# Reviewing nanobody mutations against a DUF3805 protein

The target is a DUF3805 domain-containing protein from Gammaproteobacteria: MQMLETDWWTIELPPEWEAEQDDEVVVIEDEDGVSCIEISSLVREDGVVSDADLAGFSLDLREEGHTSRPVSVGAWRGELFVHDDAEHHWREWFLRQGGHFVYIAYHCLLEHKHMDDAAVDEILATLEPRNAA

The starting binder is a nanobody (VHH): QVQLQESGGGLVQAGGSLRLSCAVSGSGFNIVIMDWYRQAPGKQRELVASLSGLGDANYADSVKGRFTITRDNAKNTVYLQMNSLKPEDTAVYYCHAIVFEKYARTKFEEYWGQGTQVTVSS

Co-folded model of the target and the binder:
């Protein structure tokens, strides 16, 4: 496992997973090109991210008819949506911890569905918030 | 892409009222949080009011009961009604938006307006 460190969070990656920053999103892909994890984050310096904030962030998914389940990922808590579109399988997390918010989208082609679920769960379980200096 | 334009600032006597507007232009976005910030000369910028995507409003203690944030989704505009104004409310007021984009990359983006001056005379 190697640690990836950003201003607002850290995550540990197995050697076969690579990360890059693309347009203010961290993109994490396995070397085989099967799976992609995208992480976007926000820090509310003057406040706390609430459950109402998270519900607002995911409103489009709910209006499309998708449902969520409550989840905890390490110190983070929030909602997980799991759904398919015509081409891809999606797992989307809306997570908060104090003033930190992270959105995580996992996707793969439908034919690869569930192949990397355990690896993705183990990677995301290492996600930790931090404050930048 | 997304642009925020404040209006409604100006000079007002203590005890008076003003209504600030922030028009949001652009397309293809869901605005998930709208804020008003202010910055007085020589001071740090401070959050004044916040409105969540579900309509929950929060206020700084210094303005509670005097200021009201509202949103008109049809006009894509957020308002700050400021009543019982005091000289210490004098500042540049900034509109700030957090947008959730599900375009090419799913991400959050922040946008700031240019600011509008509010001056409260005694």
């Amino acid at each position: 496992m190697q640690m990836l460190e950003t201003d607002w969070w850290t995550i540990e990656l197995p050697p076969e997973w690579e990360a890059e920053q693309d347009d203010e999103v961290v993109v994490i892909e396995d070397e085989d090109g099967v799976s992609c994890i995208e992480i976007s984050s926000l820090v509310r310096e003057d406040g706390v991210v609430s459950d109402a904030d998270l519900a607002g962030f995911s409103l489009d998914l709910r209006e499309e008819g998708h449902t969520s389940r409550p989840v905890s990922v390490g110190a983070w808590r929030g909602e997980l949506f799991v759904h398919d579109d015509a081409e891809h399988h999606w797992r989307e997390w809306f997570l908060r911890q104090g003033g930190h918010f992270v959105y995580i989208a996992y996707h793969c082609l439908l034919e690869h569905k569930h192949m990397d679920d355990a690896a993705v769960d183990e990677i995301l379980a290492t996600l930790e918030p931090r404050n930048a200096a | 892409q997304v642009q925020l334009q404040e209006s409604g600032g100006g000079l007002v006597q203590a005890g008076g009222s003003l209504r600030l507007s922030c028009a949001v232009s652009g397309s293809g976005f869901n605005i998930v949080i709208m804020d008003w910030y202010r910055q007085a000369p020589g001071k740090q910028r401070e959050l004044v009011a916040s409105l969540s995507g579900l309509g929950d409003a929060n206020y700084a203690d210094s303005v509670k009961g005097r200021f009201t944030i509202t949103r008109d989704n049809a006009k894509n505009t957020v308002y700050l009604q400021m009543n019982s104004l005091k000289p210490e409310d004098t500042a540049v007021y900034y509109c700030h938006a957090i947008v959730f984009e599900k375009y090419a990359r799913t991400k959050f983006e922040e946008y700031w307006g240019q600011g509008t001056q509010v001056t409260v005379s005694s």

Residues are numbered sequentially along each chain, not by an antibody scheme. Nothing here has been tested at the bench: all structures and binding outcomes are computed.

The site on the target spans a helical stretch from Ala52 to Leu61, neighboring strands bearing Ser40, Leu42, Phe94, Phe101 and Tyr103, and a loop containing Arg44. The binder's CDR1 meets Arg44 and Phe57, CDR2 rests against the helix, and CDR3 lies across the strands. Each candidate carries binder mutations made on the working design, the best so far, and is compared with it.

## S52Q/I98L/K102D

The complex with S52Q/I98L/K102D is likely much looser than with the starting design. The binder's Ile98 originally packs against the target's Leu42 and Arg44, while its Ser52 and Lys102 only graze the surface. The candidate has no reliable pose, and the loss cannot be assigned to one mutation.

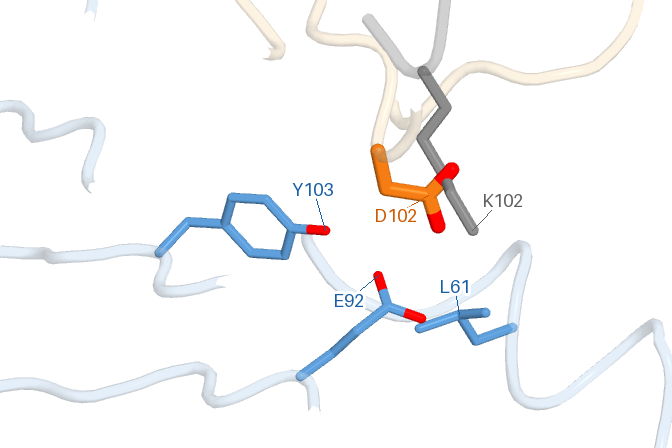
K102D beside the target's Leu61, Glu92 and Tyr103, with the old side chain gray, the new one orange and target residues blue. Here and below, any dashes link polar atoms that lie close in one sampled model; the discussion ignores those that don't recur across predictions.

## D35K

Consider D35K, which is predicted to hurt binding badly. The binder's Asp35 forms a salt bridge with the target's Arg44, and with lysine no dependable pose emerges. Placing a positive charge opposite arginine presumably turns attraction into repulsion.

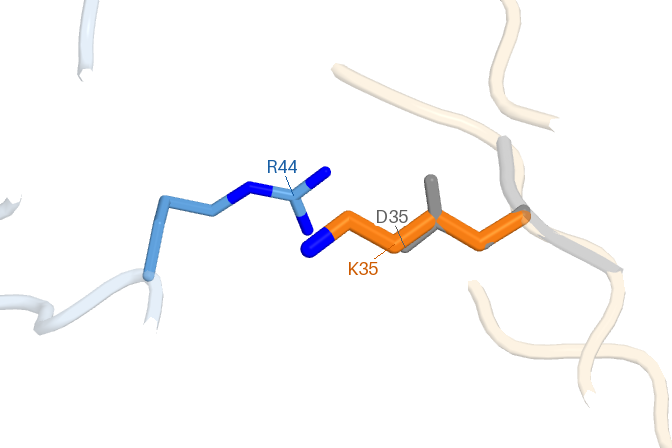
D35K and the target's Arg44, with the variant laid onto the earlier pose.

## I33D

I33D is worth a look because it impairs predicted binding. The binder's Ile33 packs against the target's Arg44 and Phe57, whereas the aspartate version cannot be placed with confidence. Even with arginine nearby, a carboxylate is probably a poor substitute for a hydrocarbon beside an aromatic ring.

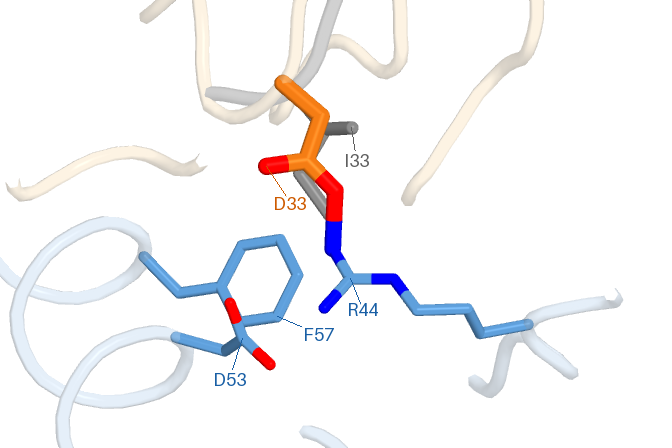
I33D among the target's Arg44, Asp53 and Phe57.

## L54F

L54F is likely a setback. The binder's Leu54 lies against the target's Ala55 and Gly56, but phenylalanine retains only Ala55. The ring may sit poorly on this shallow helical surface, and a new salt bridge from the binder's Arg105 to the target's Glu92 does not rescue it. The starting design remains the working design.

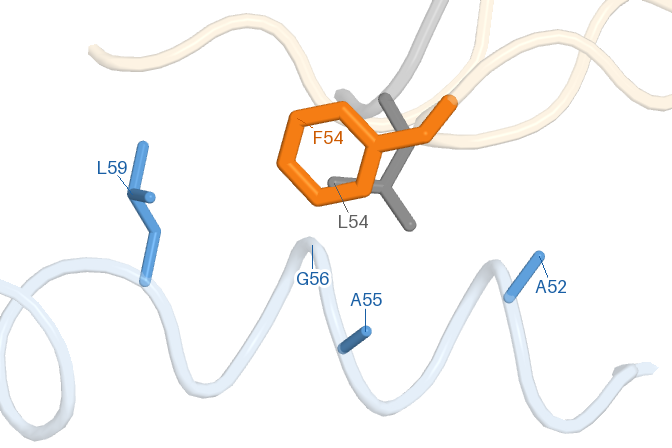
L54F beside the target's Ala52, Ala55, Gly56 and Leu59.

## G53A

For binding to the target, G53A is predicted to be beneficial. The binder's Gly53 has no consistent contact, while alanine packs on the target's Gly56, plausibly filling the space that glycine leaves on the helix. The binder's Thr106 also gains a backbone hydrogen bond to the target's Ser40. G53A is carried forward.

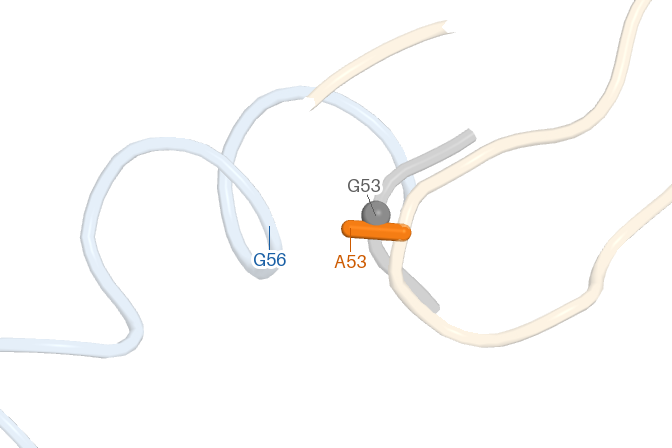
G53A next to the target's Gly56.

## F100Y/T106A

Computed against the working design, F100Y/T106A comes out positive for binding. The binder's Phe100 packs on the target's Tyr103. Tyrosine instead lies against the target's Phe57 and Asp60 and hydrogen-bonds to the backbone of Phe57, Leu59 and Asp60, adding polar bonding to aromatic packing.

The binder's Ala106 keeps threonine's backbone bond to the target's Ser40 and adds packing on Val25 and Tyr103. Either mutation could account for the gain, and both are kept.

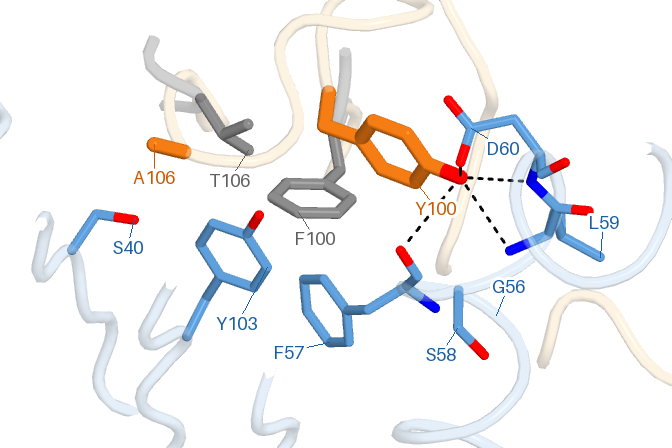
F100Y/T106A with the target's Ser40, Gly56 through Asp60, and Tyr103.

## S52G/L54H/D56Y

The target likely holds the binder far more loosely with S52G/L54H/D56Y. All three original residues pack on the target's Ala52. Afterward, the binder's Gly52 and Tyr56 make no lasting contact, and its His54 keeps only the target's Ala55. Losing this shared hold on the helix may explain the drop.

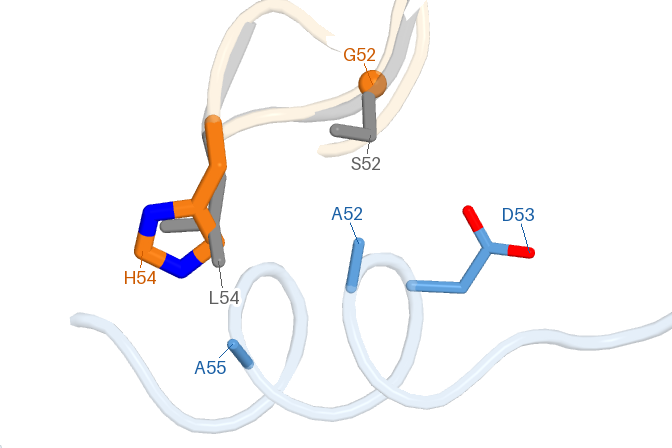
L54H and S52G near the target's Ala52, Asp53 and Ala55.

## V32A/L54P/V99A

Next is V32A/L54P/V99A, which is expected to help binding. The binder's Ala32 touches the target's Gly56 and Phe57 just as valine does. Its Pro54 keeps the target's Ala55 but gives up Ala52, and position 99 has no stable contact either way. The contacts do not explain the gain, though proline might stiffen CDR2. All three join the working design.

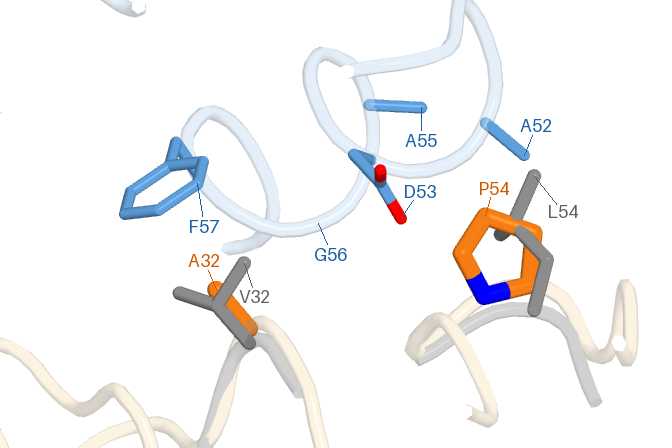
V32A/L54P beside the target's Ala52, Asp53, Ala55, Gly56 and Phe57.

## A32V/D56N

A32V/D56N leaves predicted binding about where it is. The restored Val32 still meets the target's Gly56 and Phe57, and the binder's Asn56 packs on the target's Ala52 as aspartate does. Unless the two effects cancel, neither the smaller residue at 32 nor the charge at 56 matters much. Neither mutation is kept.

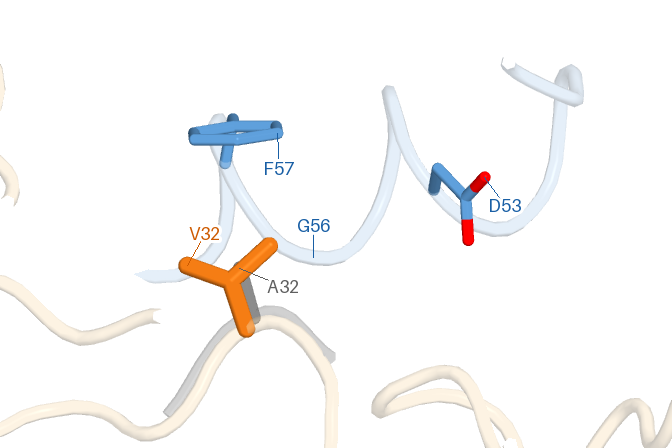
A32V near the target's Asp53, Gly56 and Phe57.

## I33H/F108E

I33H/F108E is likely a major setback. The binder's Ile33 packs on the target's Arg44, Asp53 and Phe57, and its Phe108 covers Ser40, Ser41, Leu42, Phe57 and Phe101. With both replaced, the model finds no convincing pose. Polar groups probably pay a high price for burial around Phe57, though their separate effects are unknown.

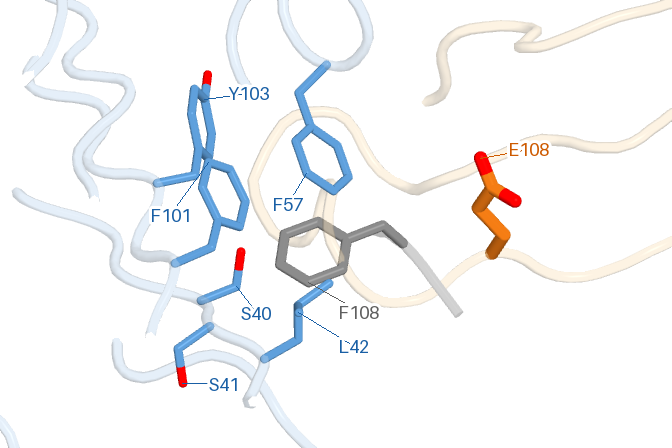
F108E among the target's Ser40, Ser41, Leu42, Phe57, Phe101 and Tyr103.

## A106P

For predicted binding, A106P is inconsequential. Proline keeps alanine's packing on the target's Tyr103 but loses Val25 and the backbone hydrogen bond to Ser40. New contacts elsewhere, including a hydrogen bond from the binder's Tyr100 to the target's Gly56 backbone, may compensate. Ala106 stays.

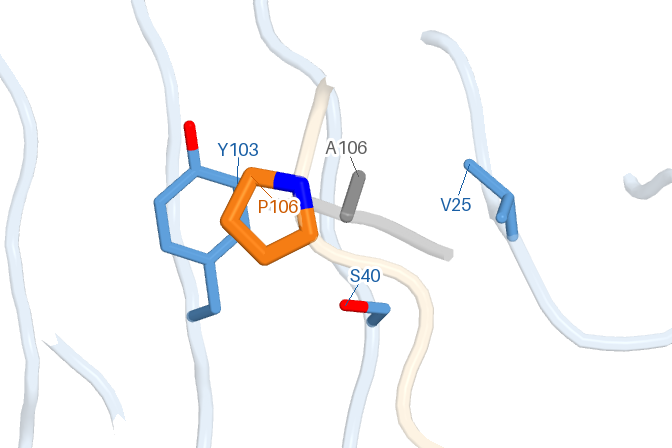
A106P with the target's Val25, Ser40 and Tyr103.

## S52E

Against the working design, the computed outcome for S52E is strongly negative. The binder's Ser52 packs on the target's Ala52. Glutamate instead makes hydrogen bonds involving the backbone at the target's Ser50 and Ala52, while the binder's Pro54, Asp56 and Ile98 each lose a packing contact. A long acidic side chain may crowd this spot, close to the target's own Asp53.

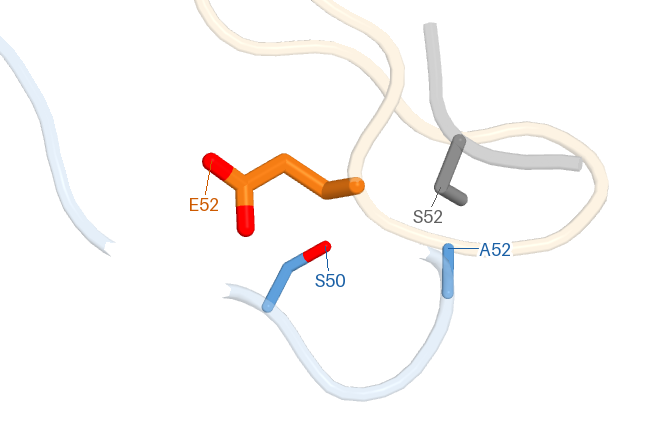
S52E near the target's Ser50 and Ala52, with the old binder laid onto the new pose.

## D56G

The complex with D56G is likely no tighter or looser than before. The binder's Asp56 packs on the target's Ala52, which glycine only brushes, and the binder's Pro54 picks up the target's Gly56. As with D56N, the carboxylate looks dispensable. The working design is unchanged.

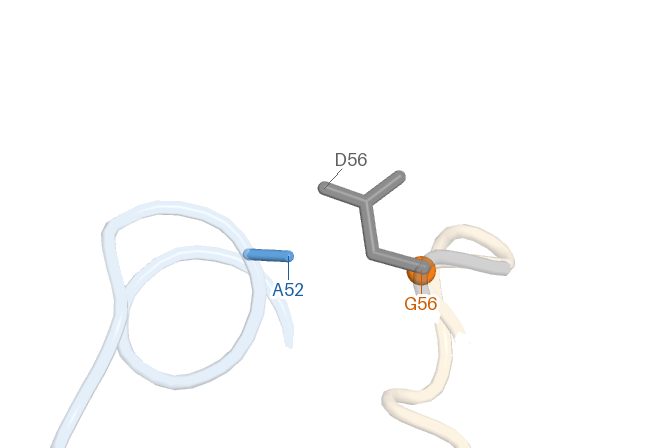
D56G beside the target's Ala52.

## A32S/D35E/A106F

Turning to A32S/D35E/A106F, the model predicts a large loss of binding. The binder's Glu35 preserves the salt bridge to the target's Arg44 but brings its charge near the target's Asp53. Its Ser32 keeps the target's Phe57 and loses Gly56, while its Phe106 keeps Ser40 and Tyr103 and loses Val25. Repulsion from the longer acid is plausible, but no candidate isolates it.

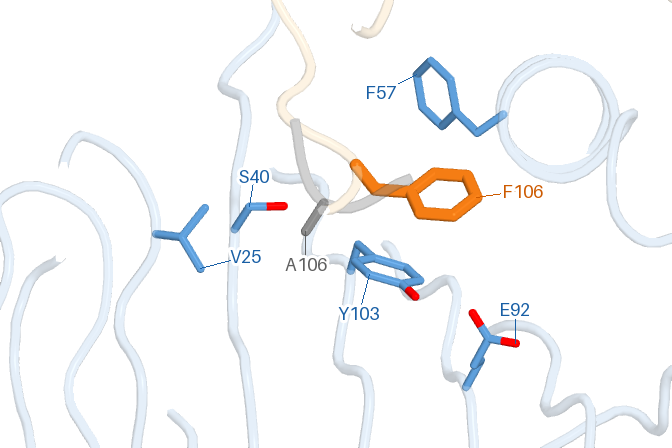
A106F among the target's Val25, Ser40, Phe57, Glu92 and Tyr103.

## D35E/I98P/R105A

D35E/I98P/R105A deserves attention because it severely impairs modelled binding. In the working design, Asp35 pairs with the target's Arg44, and Ile98 packs on Leu42, Arg44 and Phe57. The binder's Arg105 bridges to the target's Asp60 and Glu92 while lying against Leu61, Phe94 and Tyr103. No trustworthy pose survives, and any of the three mutations could be responsible.

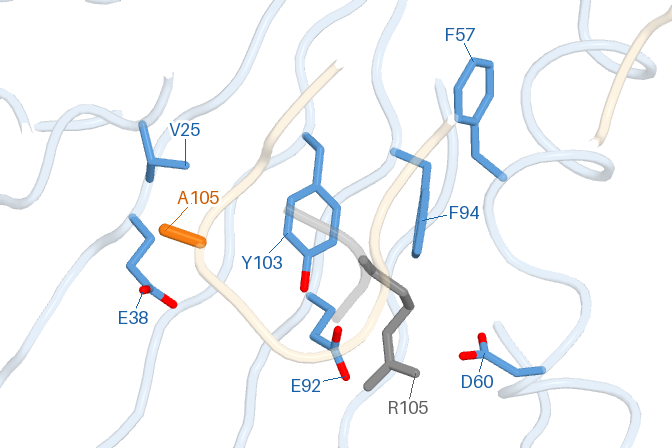
R105A with the target's Val25, Glu38, Phe57, Asp60, Glu92, Phe94 and Tyr103, the variant laid onto the earlier pose.

## S52W/R105Q

S52W/R105Q is likely a large step backward. The pose shifts, and the binder's Trp52 leaves serine's spot on the target's Ala52 for a broad patch including Leu42, Arg44, Phe57 and Phe101. Its Gln105 loses arginine's salt bridges and merely skims the target's Glu38. Tryptophan's added surface apparently cannot make up for the displaced interface.

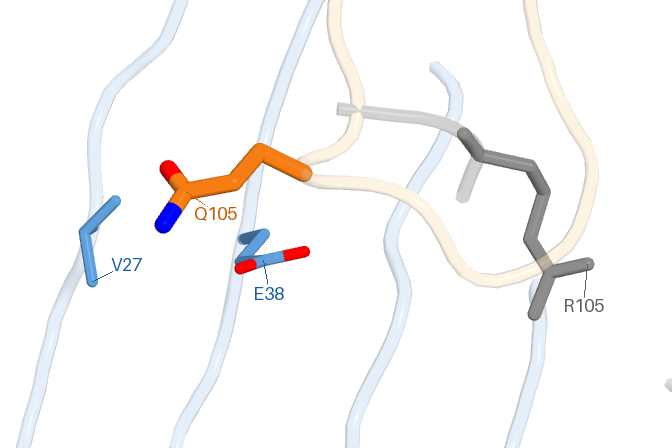
R105Q near the target's Val27 and Glu38, with the old binder laid onto the new pose.

## F108I

F108I is predicted to benefit binding. Isoleucine retains phenylalanine's packing on the target's Phe57 and Phe101 while releasing Ser40, Ser41 and Leu42. Lost contacts do not by themselves explain a gain, but a compact hydrophobic side chain may fit these rings with less strain. F108I enters the working design.

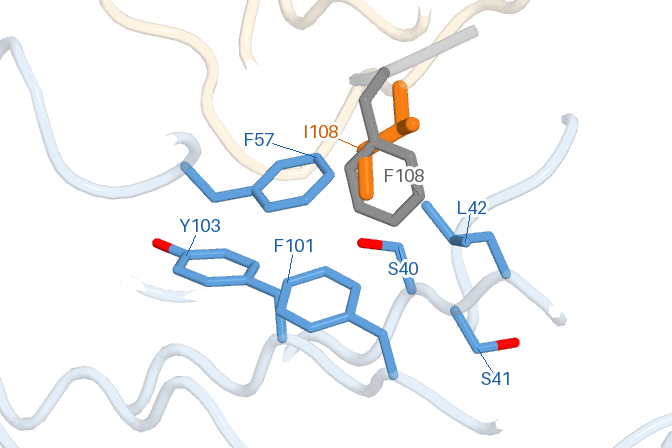
F108I among the target's Ser40, Ser41, Leu42, Phe57, Phe101 and Tyr103.

## S52T/A104N/K107N

The computed comparison for S52T/A104N/K107N is positive for binding. The binder's Thr52 packs on the target's Ala52 as serine does. Position 104 stays without a steady partner, and Asn107 just reaches the target's Val25, where lysine by now has no regular contact. These small differences leave the gain unexplained, and all three mutations are kept.

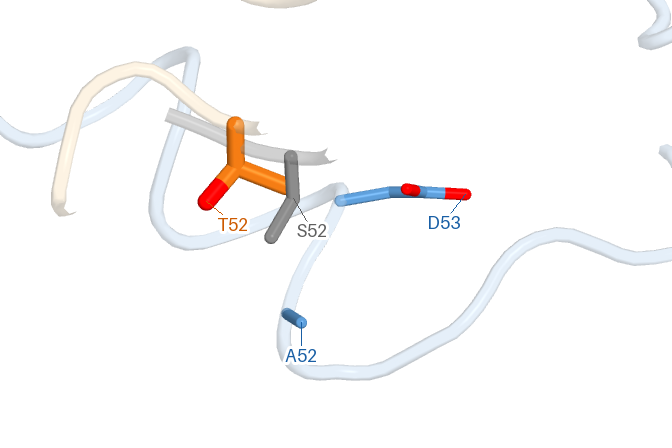
S52T beside the target's Ala52 and Asp53.

## The resulting design

The best design carries V32A/S52T/G53A/L54P/V99A/F100Y/A104N/T106A/K107N/F108I. It is predicted to bind far better than the start, with a confidently modelled interface.

Its sequence is: QVQLQESGGGLVQAGGSLRLSCAVSGSGFNIAIMDWYRQAPGKQRELVASLTAPGDANYADSVKGRFTITRDNAKNTVYLQMNSLKPEDTAVYYCHAIAYEKYNRANIEEYWGQGTQVTVSS

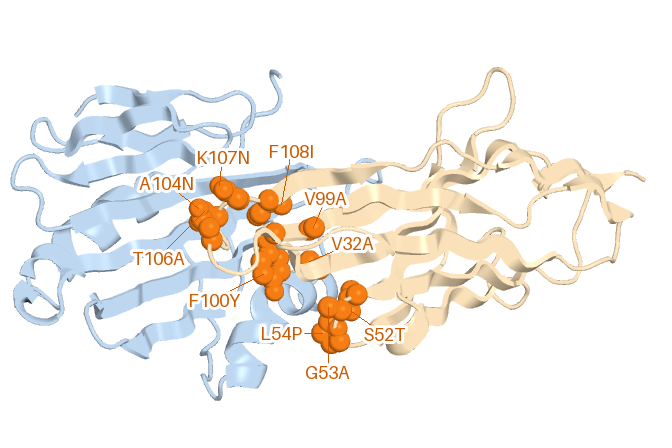
The whole final complex, with the target pale blue, the binder pale orange and side chains that differ from the start as orange spheres.

## What the predictions favor

The predictions favor a hydrophobic center around the target's Phe57, supplied by the binder's Ala32, Ile33, Ile98, Tyr100 and Ile108. Isoleucine does better than phenylalanine at 108, and tyrosine at 100 adds a hydrogen bond to the target's Asp60. Candidates that put acids at 33 or 108 fare poorly.

Charge pairs flank this center. The binder's Asp35 meets the target's Arg44, and its Arg105 meets Asp60 and Glu92. Reversing the charge at 35 is strongly disfavored. Glutamate there and replacements of Arg105 also accompany large predicted losses, though only in combinations.

Against the target's helix, the models prefer compact side chains: serine or threonine at binder position 52, alanine at 53, and proline or leucine at 54. Glutamate at 52 and phenylalanine at 54 are best avoided. There appears to be room for variation at 56, which accepts glycine or asparagine, and at 106, which accepts alanine or proline. Throughout, a close fit seems to matter more than a larger side chain.